Scientist: The target is an antitoxin Xre/MbcA/ParS-like toxin-binding domain-containing protein from Pseudoalteromonas, possibly just one domain of it: MSNSTFQLDFLYIVTNGKLSKYSSPLEEINYVEKGVNTEVLEAISKLLKWELGLVANIIGVKKSSLLRKSTKLLNKKVSENAIEITKLSEFGLNYFGNIDNWNHWLNTPNLNFEGQPPLRVIDKIRGRELIRGVIHRLKYGYTA

The starting binder is an antibody Fv: VH: QVQLQESGAEVMKPGASVKISCKATGYNINTFDIEWMKQRPGGGLEYIGEIDPFDDNTYYNEKFKGKATFTADTSSNTAYMQLSSLTSEDSAVYYCARGGVGLDYWGQGTTLTVSS VL: DIELTQSPATLSVTPGDSVSLSCRASQSVERNLHWYQQKSHEPPRLLIKYATQLESGIPSRFSGSGSGTDFTLSINSVETEDFGMYFCGQDDRAPTTFGGGTKLEIK

A model of the two together, with the target as the first chain:
């Protein structure tokens, strides 16, 4: 039994404990409604090894707004995107084993994405659905 | 469908103040910044500043501090820019635009003419 | 303030030609540069965001490239509706700034 795989809790890390993988959907909704602090984006950047500008672009906020205020609360749409990117990346980590493998896959042209890297569509709800679906097929690929 | 509708053209005398409105339909304004731009005839675009209607946070380009004031009313889904102490240098077309990564939706423009 | 310099100021072409428009930043804006088209008596229209990302509804003949200080908007096989003004804009650092524009006109 390869039974003791340590699994990081990305939500816990980036929200400094305000959310976790055990948080209910309503707890996530309440957190998003209040607005995610810009420090969460810095934590995502560090956790995923993404430049802050890339994080900002993916979640839909301009970089200059983040640089103006370190304690600014993000609006609901941007906050929700930040939480969803975090959850998707934990899902990706669980399959690919580490952040470097996750990032490599995200940046590698892929036939399931019409020859584009998966990262190109990660900012869109339907793109994230496609990413989850492709990973699901990789994980369970011999069960139709 | 997302749309930004600005108030109509204004003709003003020097020294007056004007308030330009920017009404959003198709989305809630508290989900994006509203940015304001000035464009003179034959000229390029100048950024005036922005407001985040979620928390009313504002930023003003130094050139427009004391000239422009931004407000937002989320209940009417409308952002406003007030220009004070008007001079002929304020004659231009003024745009509001939705801000995120790039300015993806723009108002039709409000032409302001300041003449004696 | 970050200055954006566009060149050429005017570009005269025949429909069907392929063209490139340049935008140079006075210091690095990473990929936080966007391209806009403006036709007479209309507001600007976002074409390309984040240096290379084609906006929804924009024809695939438009593409963007570059990062840091040097950026290019390319139009493959110019169509008659493409004539007008093109601006670059950066939002890497406040204040947002725009280039002076390139006028694309019929030869």
């Amino acid at each position: 039994m390869s039974n003791s795989t340590f699994q990081l809790d990305f939500l816990y890390i980036v929200t400094n404990g305000k959310l976790s993988k055990y948080s209910s959907p309503l707890e996530e909704i309440n957190y998003v409604e209040k607005g995610v602090n810009t420090e969460v984006l810095e934590a995502i950047s560090k956790l995923l090894k993404w430049e802050l500008g890339l994080v900002a672009n993916i979640i839909g906020v301009k970089k200059s707004s983040l640089l103006r205020k370190s304690t600014k609360l993000l609006n609901k749409k941007v906050s929700e995107n930040a939480i969803e990117i975090t959850k998707l990346s934990e899902f990706g980590l669980n399959y690919f084993g580490n952040i470097d493998n996750w990032n490599h896959w995200l940046n590698t042209p892929n036939l399931n994405f019409e020859g584009q890297p998966p990262l190109r569509v990660i900012d869109k709800i339907r793109g994230r659905e496609l990413i989850r679906g492709v990973i699901h097929r990789l994980k369970y690929g011999y069960t139709a | 469908q997302v749309q930004l509708q600005e108030s109509g053209a204004e003709v003003m005398k020097p020294g007056a103040s004007v308030k330009i409105s920017c009404k959003a339909t198709g989305y809630n304004i508290n989900t994006f910044d509203i940015e304001w731009m000035k464009q003179r005839p034959g000229g390029g675009l100048e950024y005036i500043g922005e407001i985040d209607p979620f928390d009313d946070n504002t930023y003003y380009n130094e050139k427009f501090k004391g000239k422009a004031t931004f407000t937002a009313d989320t209940s009417s889904n409308t952002a406003y820019m007030q220009l004070s102490s008007l001079t002929s240098e304020d004659s231009a077309v003024y745009y509001c635009a939705r801000g995120g990564v790039g300015l993806d939706y723009w108002g039709q423009g409000t032409t302001l003419t300041v003449s004696s | 303030d970050i200055e954006l310099t566009q060149s050429p100021a005017t570009l005269s072409v025949t429909p069907g030609d392929s063209v490139s428009l340049s935008c140079r930043a006075s210091q690095s804006v990473e990929r936080n540069l966007h391209w806009y088209q403006q036709k007479s008596h209309e507001p600007p229209r976002l074409l390309i965001k984040y240096a290379t990302q084609l906006e929804s509804g924009i024809p695939s003949r438009f593409s963007g490239s570059g990062s840091g200080t040097d950026f290019t908007l390319s139009i493959n096989s110019v169509e008659t509706e493409d004539f007008g003004m093109y601006f670059c804009g950066q939002d890497d650092r406040a204040p947002t700034t725009f280039g002076g524009g390139t006028k694309l006109e019929i030869k």

Where do they meet?

Colleague: On helices and loops rich in positive charge, including target Lys62, Lys63, Arg68, Lys72 and Lys77. The structures and outcomes here are all computed predictions, with nothing measured in a lab. Binder residues carry VH or VL and are numbered sequentially along each chain, not by an antibody scheme.

Scientist: What does VL Asp92→Asn do? The aspartate forms a salt bridge with target Lys63.

Colleague: Predicted binding stays about the same. The asparagine only grazes target Lys63, Ser64 and Leu67. The bridge seems dispensable, perhaps because VL Glu30 also pairs with that lysine. The start remains our working design, the one new swaps are made on.

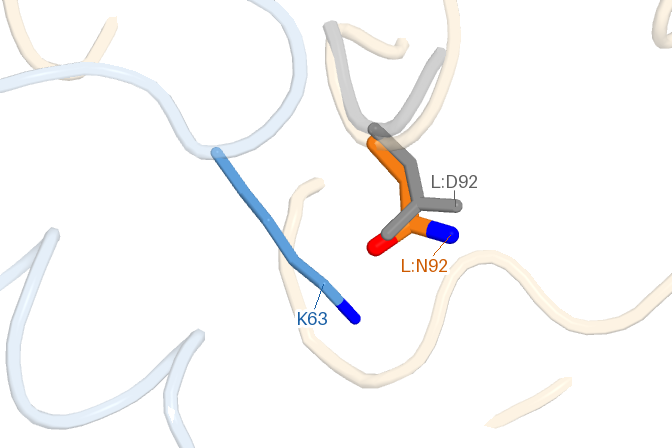
VL Asp92→Asn beside target Lys63, with the old side chain gray, the new one orange and the target residue blue. Dashes in these pictures mark polar contacts in a single prediction; only those that persist from model to model count as bonds in the text.

Scientist: And VH Asp52→Gly, where the aspartate pairs with target Lys72?

Colleague: That is predicted to diminish binding, so it is dropped. Glycine makes no lasting target contact, though VH Pro53 now rests against target Asn75. That packing probably cannot replace the lost charge pair.

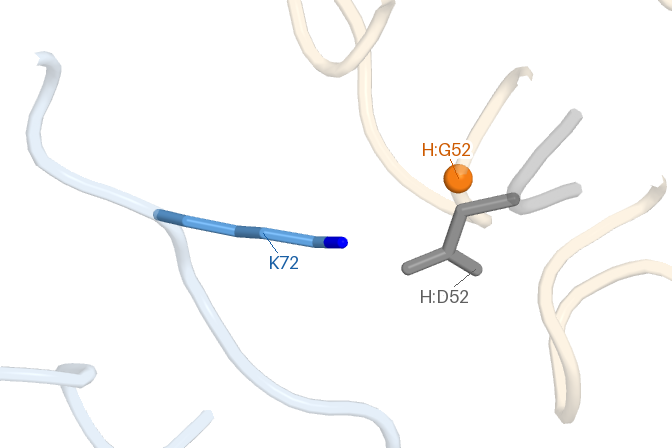
VH Asp52→Gly beside target Lys72.

Scientist: What about VL Glu30→Arg with VL Asp92→Asn? Both acids bridge to target Lys63, and the glutamate also lies near the like charge of target Glu51.

Colleague: The pair is predicted to diminish binding sharply and is set aside. No reliable pose emerges, so there are no new contacts to read. Since the asparagine alone is tolerated, I suspect the arginine, by itself or in combination: target Lys63 would lose both acidic partners and face a positive charge.

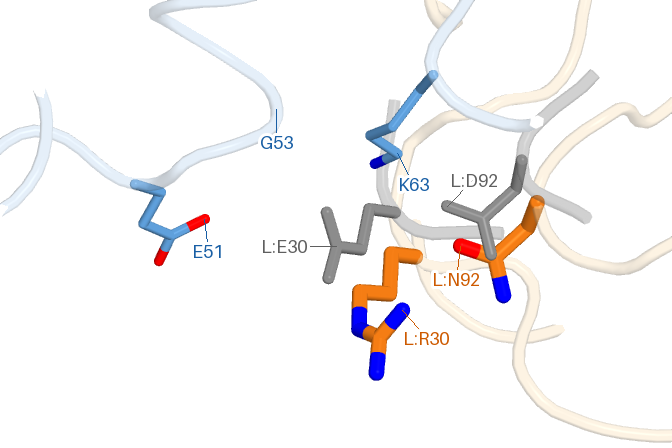
VL Glu30→Arg and VL Asp92→Asn with target Glu51, Gly53 and Lys63.

Scientist: Suppose we combine VH Gly100→Asn and VL Tyr50→Gly. The glycine skims target Gly60, Val61 and Lys62, while the tyrosine lies against target Gly53 and Asn57.

Colleague: Modelled binding diminishes, and the working design stands. VH Asn100 only brushes target Gly60 and Lys62, and VL Gly50 hardly reaches target Asn57, although VH Asp33 gains a salt bridge to target Arg68. Losing the ring's packing is a plausible cause, but neither swap is tested alone.

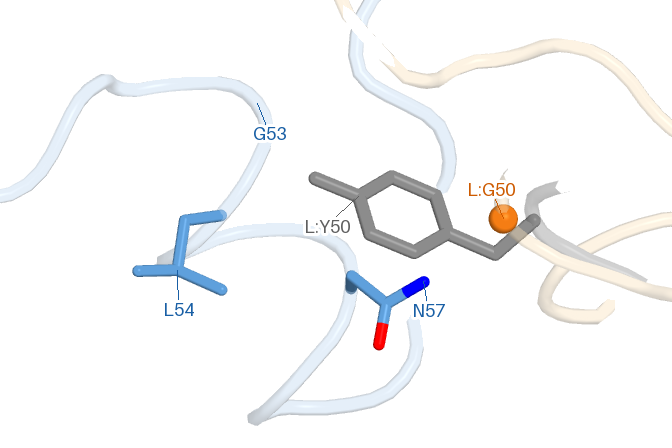
VL Tyr50→Gly with target Gly53, Leu54 and Asn57.

Scientist: VH Phe54 sits against target Leu73, Leu74 and Asn75. How does VH Phe54→Glu fare?

Colleague: It is predicted to diminish binding greatly and is not kept. The binder can no longer be placed with confidence. A charged carboxylate is probably a poor substitute for an aromatic ring beside two leucines.

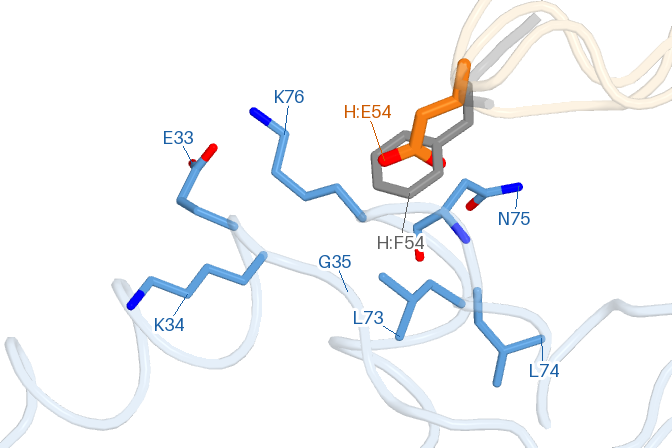
VH Phe54→Glu laid onto the working design's pose, with target Leu73, Leu74 and Asn75 among the residues drawn.

Scientist: Then take VH Phe54→Ile with VH Asp55→Tyr. That aspartate makes only glancing contact with target Lys72 and Leu73.

Colleague: Expected binding diminishes, so neither carries forward. The tyrosine packs against target Leu74 and hydrogen-bonds to its backbone, but the isoleucine just grazes target Asn75. Hydrophobicity may not suffice without the ring's reach, though removing the acid could also matter.

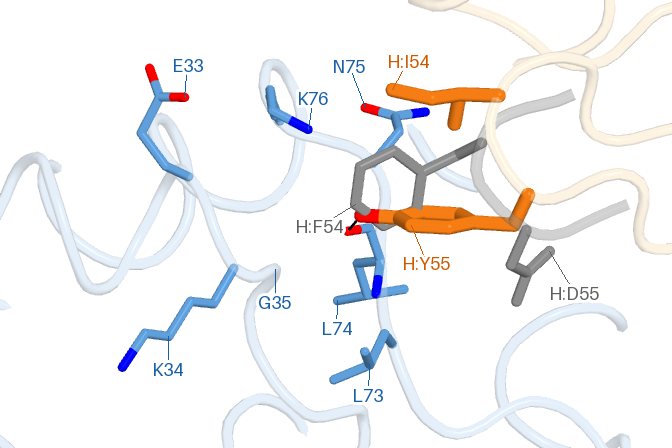
VH Phe54→Ile and VH Asp55→Tyr near target Leu73, Leu74 and Asn75.

Scientist: What if that same aspartate changes alone, as VH Asp55→Trp?

Colleague: Predicted binding is severely diminished, and the aspartate stays. With no trustworthy pose, contacts cannot explain it. The bulky indole might crowd the target loop while removing a negative charge near target Lys72.

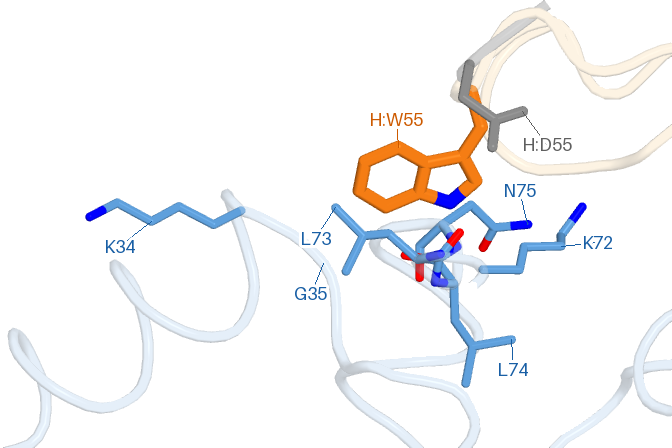
VH Asp55→Trp laid onto the working design's pose, near target Lys72, Leu73 and Leu74.

Scientist: How about VH Leu103→Ile with VL Asp92→Asn? The leucine has no stable target contact, and the aspartate has its bridge to target Lys63.

Colleague: The prediction is essentially unchanged, so we keep the working design. The isoleucine doesn't engage the target either, and the asparagine again brushes target Lys63, Ser64 and Leu67. The conservative VH swap appears to add nothing.

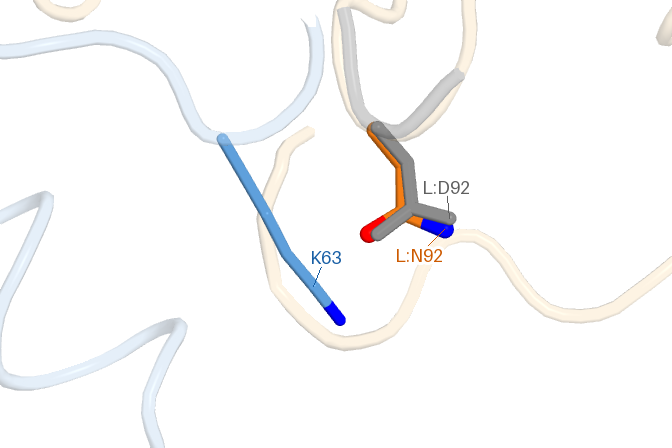
VL Asp92→Asn next to target Lys63.

Scientist: Consider VH Thr31→Asp with VH Val101→Asn. The threonine's backbone hydrogen-bonds to target Asn75, and the valine rests on target Asn57 and Gly60.

Colleague: Together they are predicted to boost binding, and this becomes the working design. VH Asp31 keeps the backbone bond and adds packing against target Lys77, while VH Asn101 lies against target Asn57. Hydrogen bonds also appear from VL Gln53 to target Asn57 and from VL Thr96 to target Lys62. An acid near a lysine and an amide on a polar surface both seem suitable, but the credit cannot be divided.

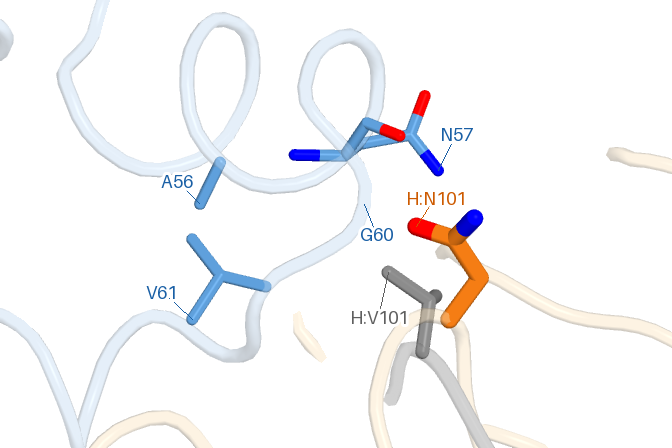
VH Val101→Asn with target Ala56, Asn57, Gly60 and Val61.

Scientist: From there, what of VH Asp31→Glu with VL Asn32→Asp? The aspartate touches target Asn75 and Lys77, and the asparagine leans on target Lys63.

Colleague: They are predicted to diminish binding steeply, so both are discarded. VH Glu31 retains the backbone bond but loses the packing against target Lys77, and VL Asp32 scarcely meets target Lys63. VL Tyr50 also loses its contacts with target Gly53 and Leu54. Either swap could be responsible, but putting an acid near a lysine evidently doesn't guarantee a salt bridge.

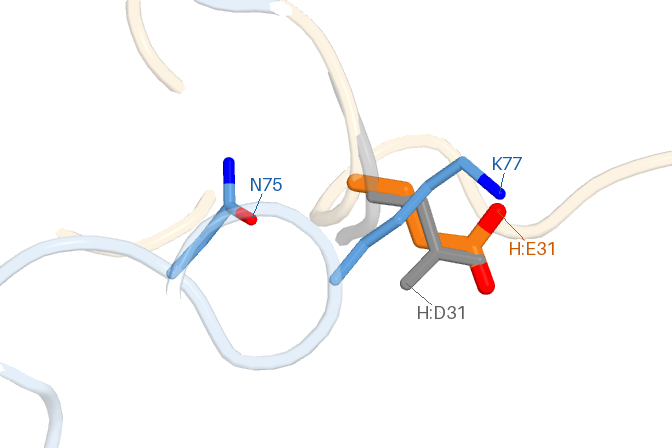
VH Asp31→Glu with target Asn75 and Lys77.

Scientist: And VH Asp33→Ser with VL Asn32→His? This aspartate lightly touches target Ser65 and Lys72, with the asparagine against target Lys63 as before.

Colleague: Computed binding diminishes by a wide margin, leaving the working design in place. The serine has no consistent contact, and the histidine presses against target Gly53 and Lys63. The pose shifts, VH Asn57 loses its hydrogen bond to target Arg68, and VL Tyr50 loses its packing against target Gly53 and its bond to the target Leu54 backbone. The histidine may displace the tyrosine, though the serine could contribute too.

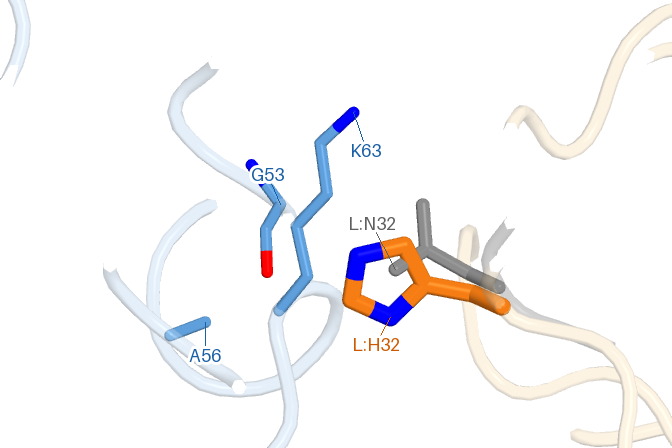
VL Asn32→His with target Gly53, Ala56 and Lys63.

Scientist: What happens with VH Phe32→Tyr and VH Asn57→Asp? The ring lies on target Lys77, and the amide hydrogen-bonds to target Arg68.

Colleague: A boost in binding is predicted, and both join the working design. The tyrosine keeps the ring's packing. VH Asp57 forms a salt bridge with target Arg68 and rests against target Lys72, which gains a bridge from VH Asp55. Better charge matching is a likely reason, although neither swap is isolated.

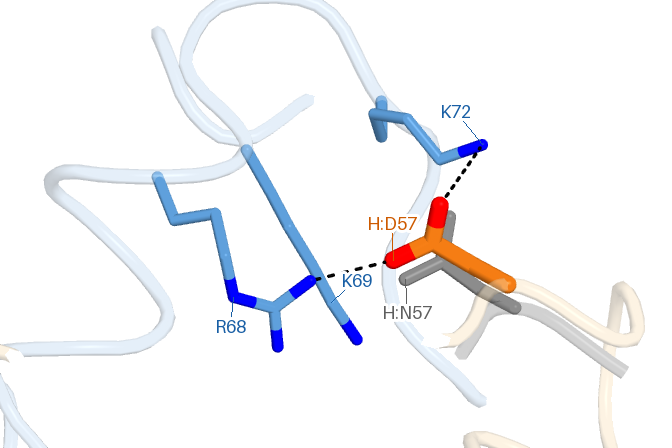
VH Asn57→Asp with target Arg68, Lys69 and Lys72.

Scientist: VL Ala94 just skims target Ser64. What does VL Ala94→Asp do?

Colleague: It is predicted to boost binding and is carried forward. The aspartate packs against target Arg68 and forms a salt bridge with it. VH Glu35 also gains packing against target Lys62, while VH Glu50 loses a hydrogen bond to target Ser65. This single swap earns the credit, probably by giving the arginine another acidic partner.

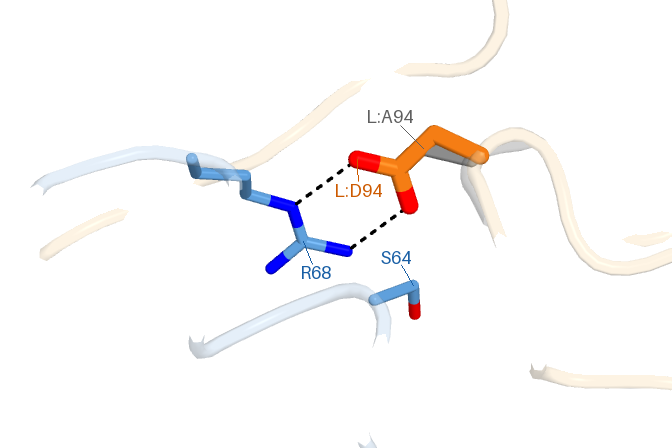
VL Ala94→Asp with target Ser64 and Arg68.

Scientist: How do VL Asn32→Thr and VL Leu54→Gln fare? The asparagine contacts target Lys63, and the leucine's backbone hydrogen-bonds to target Arg120.

Colleague: Predicted binding holds roughly level, and neither is adopted. The threonine only brushes target Gly53 and Lys63, and the glutamine preserves the backbone bond, which presumably needs no particular side chain. VH Tyr47 gains a hydrogen bond to target Lys62. That may offset two losses: a bridge VH Asp57 by now makes to target Lys69, and a bond from VH Asn101 to the target Val61 backbone.

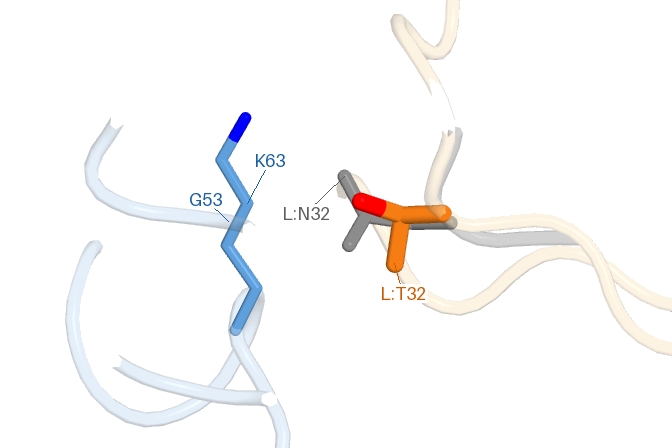
VL Asn32→Thr with target Gly53 and Lys63.

Scientist: And VH Asn101→Ile? Besides that bond to target Val61, the asparagine packs against target Asn57 and hydrogen-bonds to it.

Colleague: The swap is predicted to diminish binding, so the asparagine stays. Isoleucine lies against target Asn57, Gly60 and Val61, but its side chain cannot hydrogen-bond. VH Glu35 loses packing and VH Gly100 a backbone bond with target Lys62, and VL Asn32 loses packing against target Lys63. New bonds from VH Tyr47 to target Arg68 and VH Glu50 to target Ser65 apparently don't compensate. This position seems to prefer a polar amide.

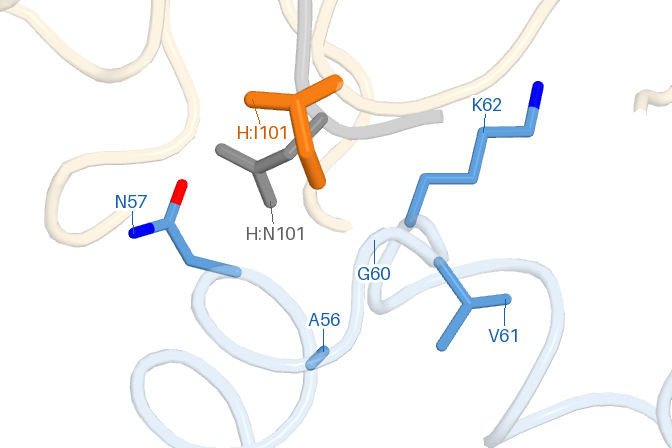
VH Asn101→Ile with target Ala56, Asn57, Gly60, Val61 and Lys62.

Scientist: Which design is best overall?

Colleague: The one carrying VH Thr31→Asp, VH Phe32→Tyr, VH Asn57→Asp, VH Val101→Asn and VL Ala94→Asp, which together are predicted to boost binding greatly over the start: VH: QVQLQESGAEVMKPGASVKISCKATGYNINDYDIEWMKQRPGGGLEYIGEIDPFDDDTYYNEKFKGKATFTADTSSNTAYMQLSSLTSEDSAVYYCARGGNGLDYWGQGTTLTVSS VL: DIELTQSPATLSVTPGDSVSLSCRASQSVERNLHWYQQKSHEPPRLLIKYATQLESGIPSRFSGSGSGTDFTLSINSVETEDFGMYFCGQDDRDPTTFGGGTKLEIK

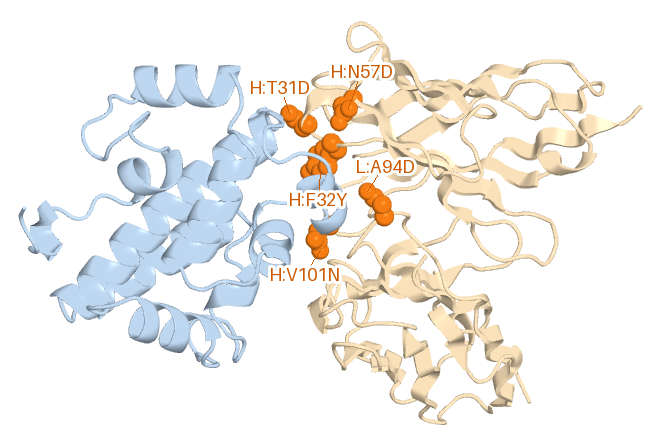
The whole final complex, with the target pale blue, the binder pale orange and side chains that differ from the start as orange spheres.

Scientist: So what does this target want from a binder?

Colleague: The predictions favor acids placed to reach its basic side chains: VH Glu35 and Glu50 at target Lys62, VH Glu50 and VL Asp94 at target Arg68, VH Asp57 at target Lys69, and VH Asp52 and Asp55 at target Lys72. At target Lys63, VL Asp92 can give up its charge while VL Glu30 remains.

They also favor aromatic rings at VH 54, against target Leu74 and Asn75, and at VL 50, against target Gly53, Leu54 and Asn57. A hydrogen-bonding amide suits VH 101, while VH Asp31 and Tyr32 cover target Lys77.

They argue against removing the acid at VH 52, putting an acid at VH 54, or replacing both acids at target Lys63. Designs with large aromatics at VH 55, glycine at VL 50, or aspartate or histidine at VL 32 also fare worse, though most carry a second swap that may share the blame.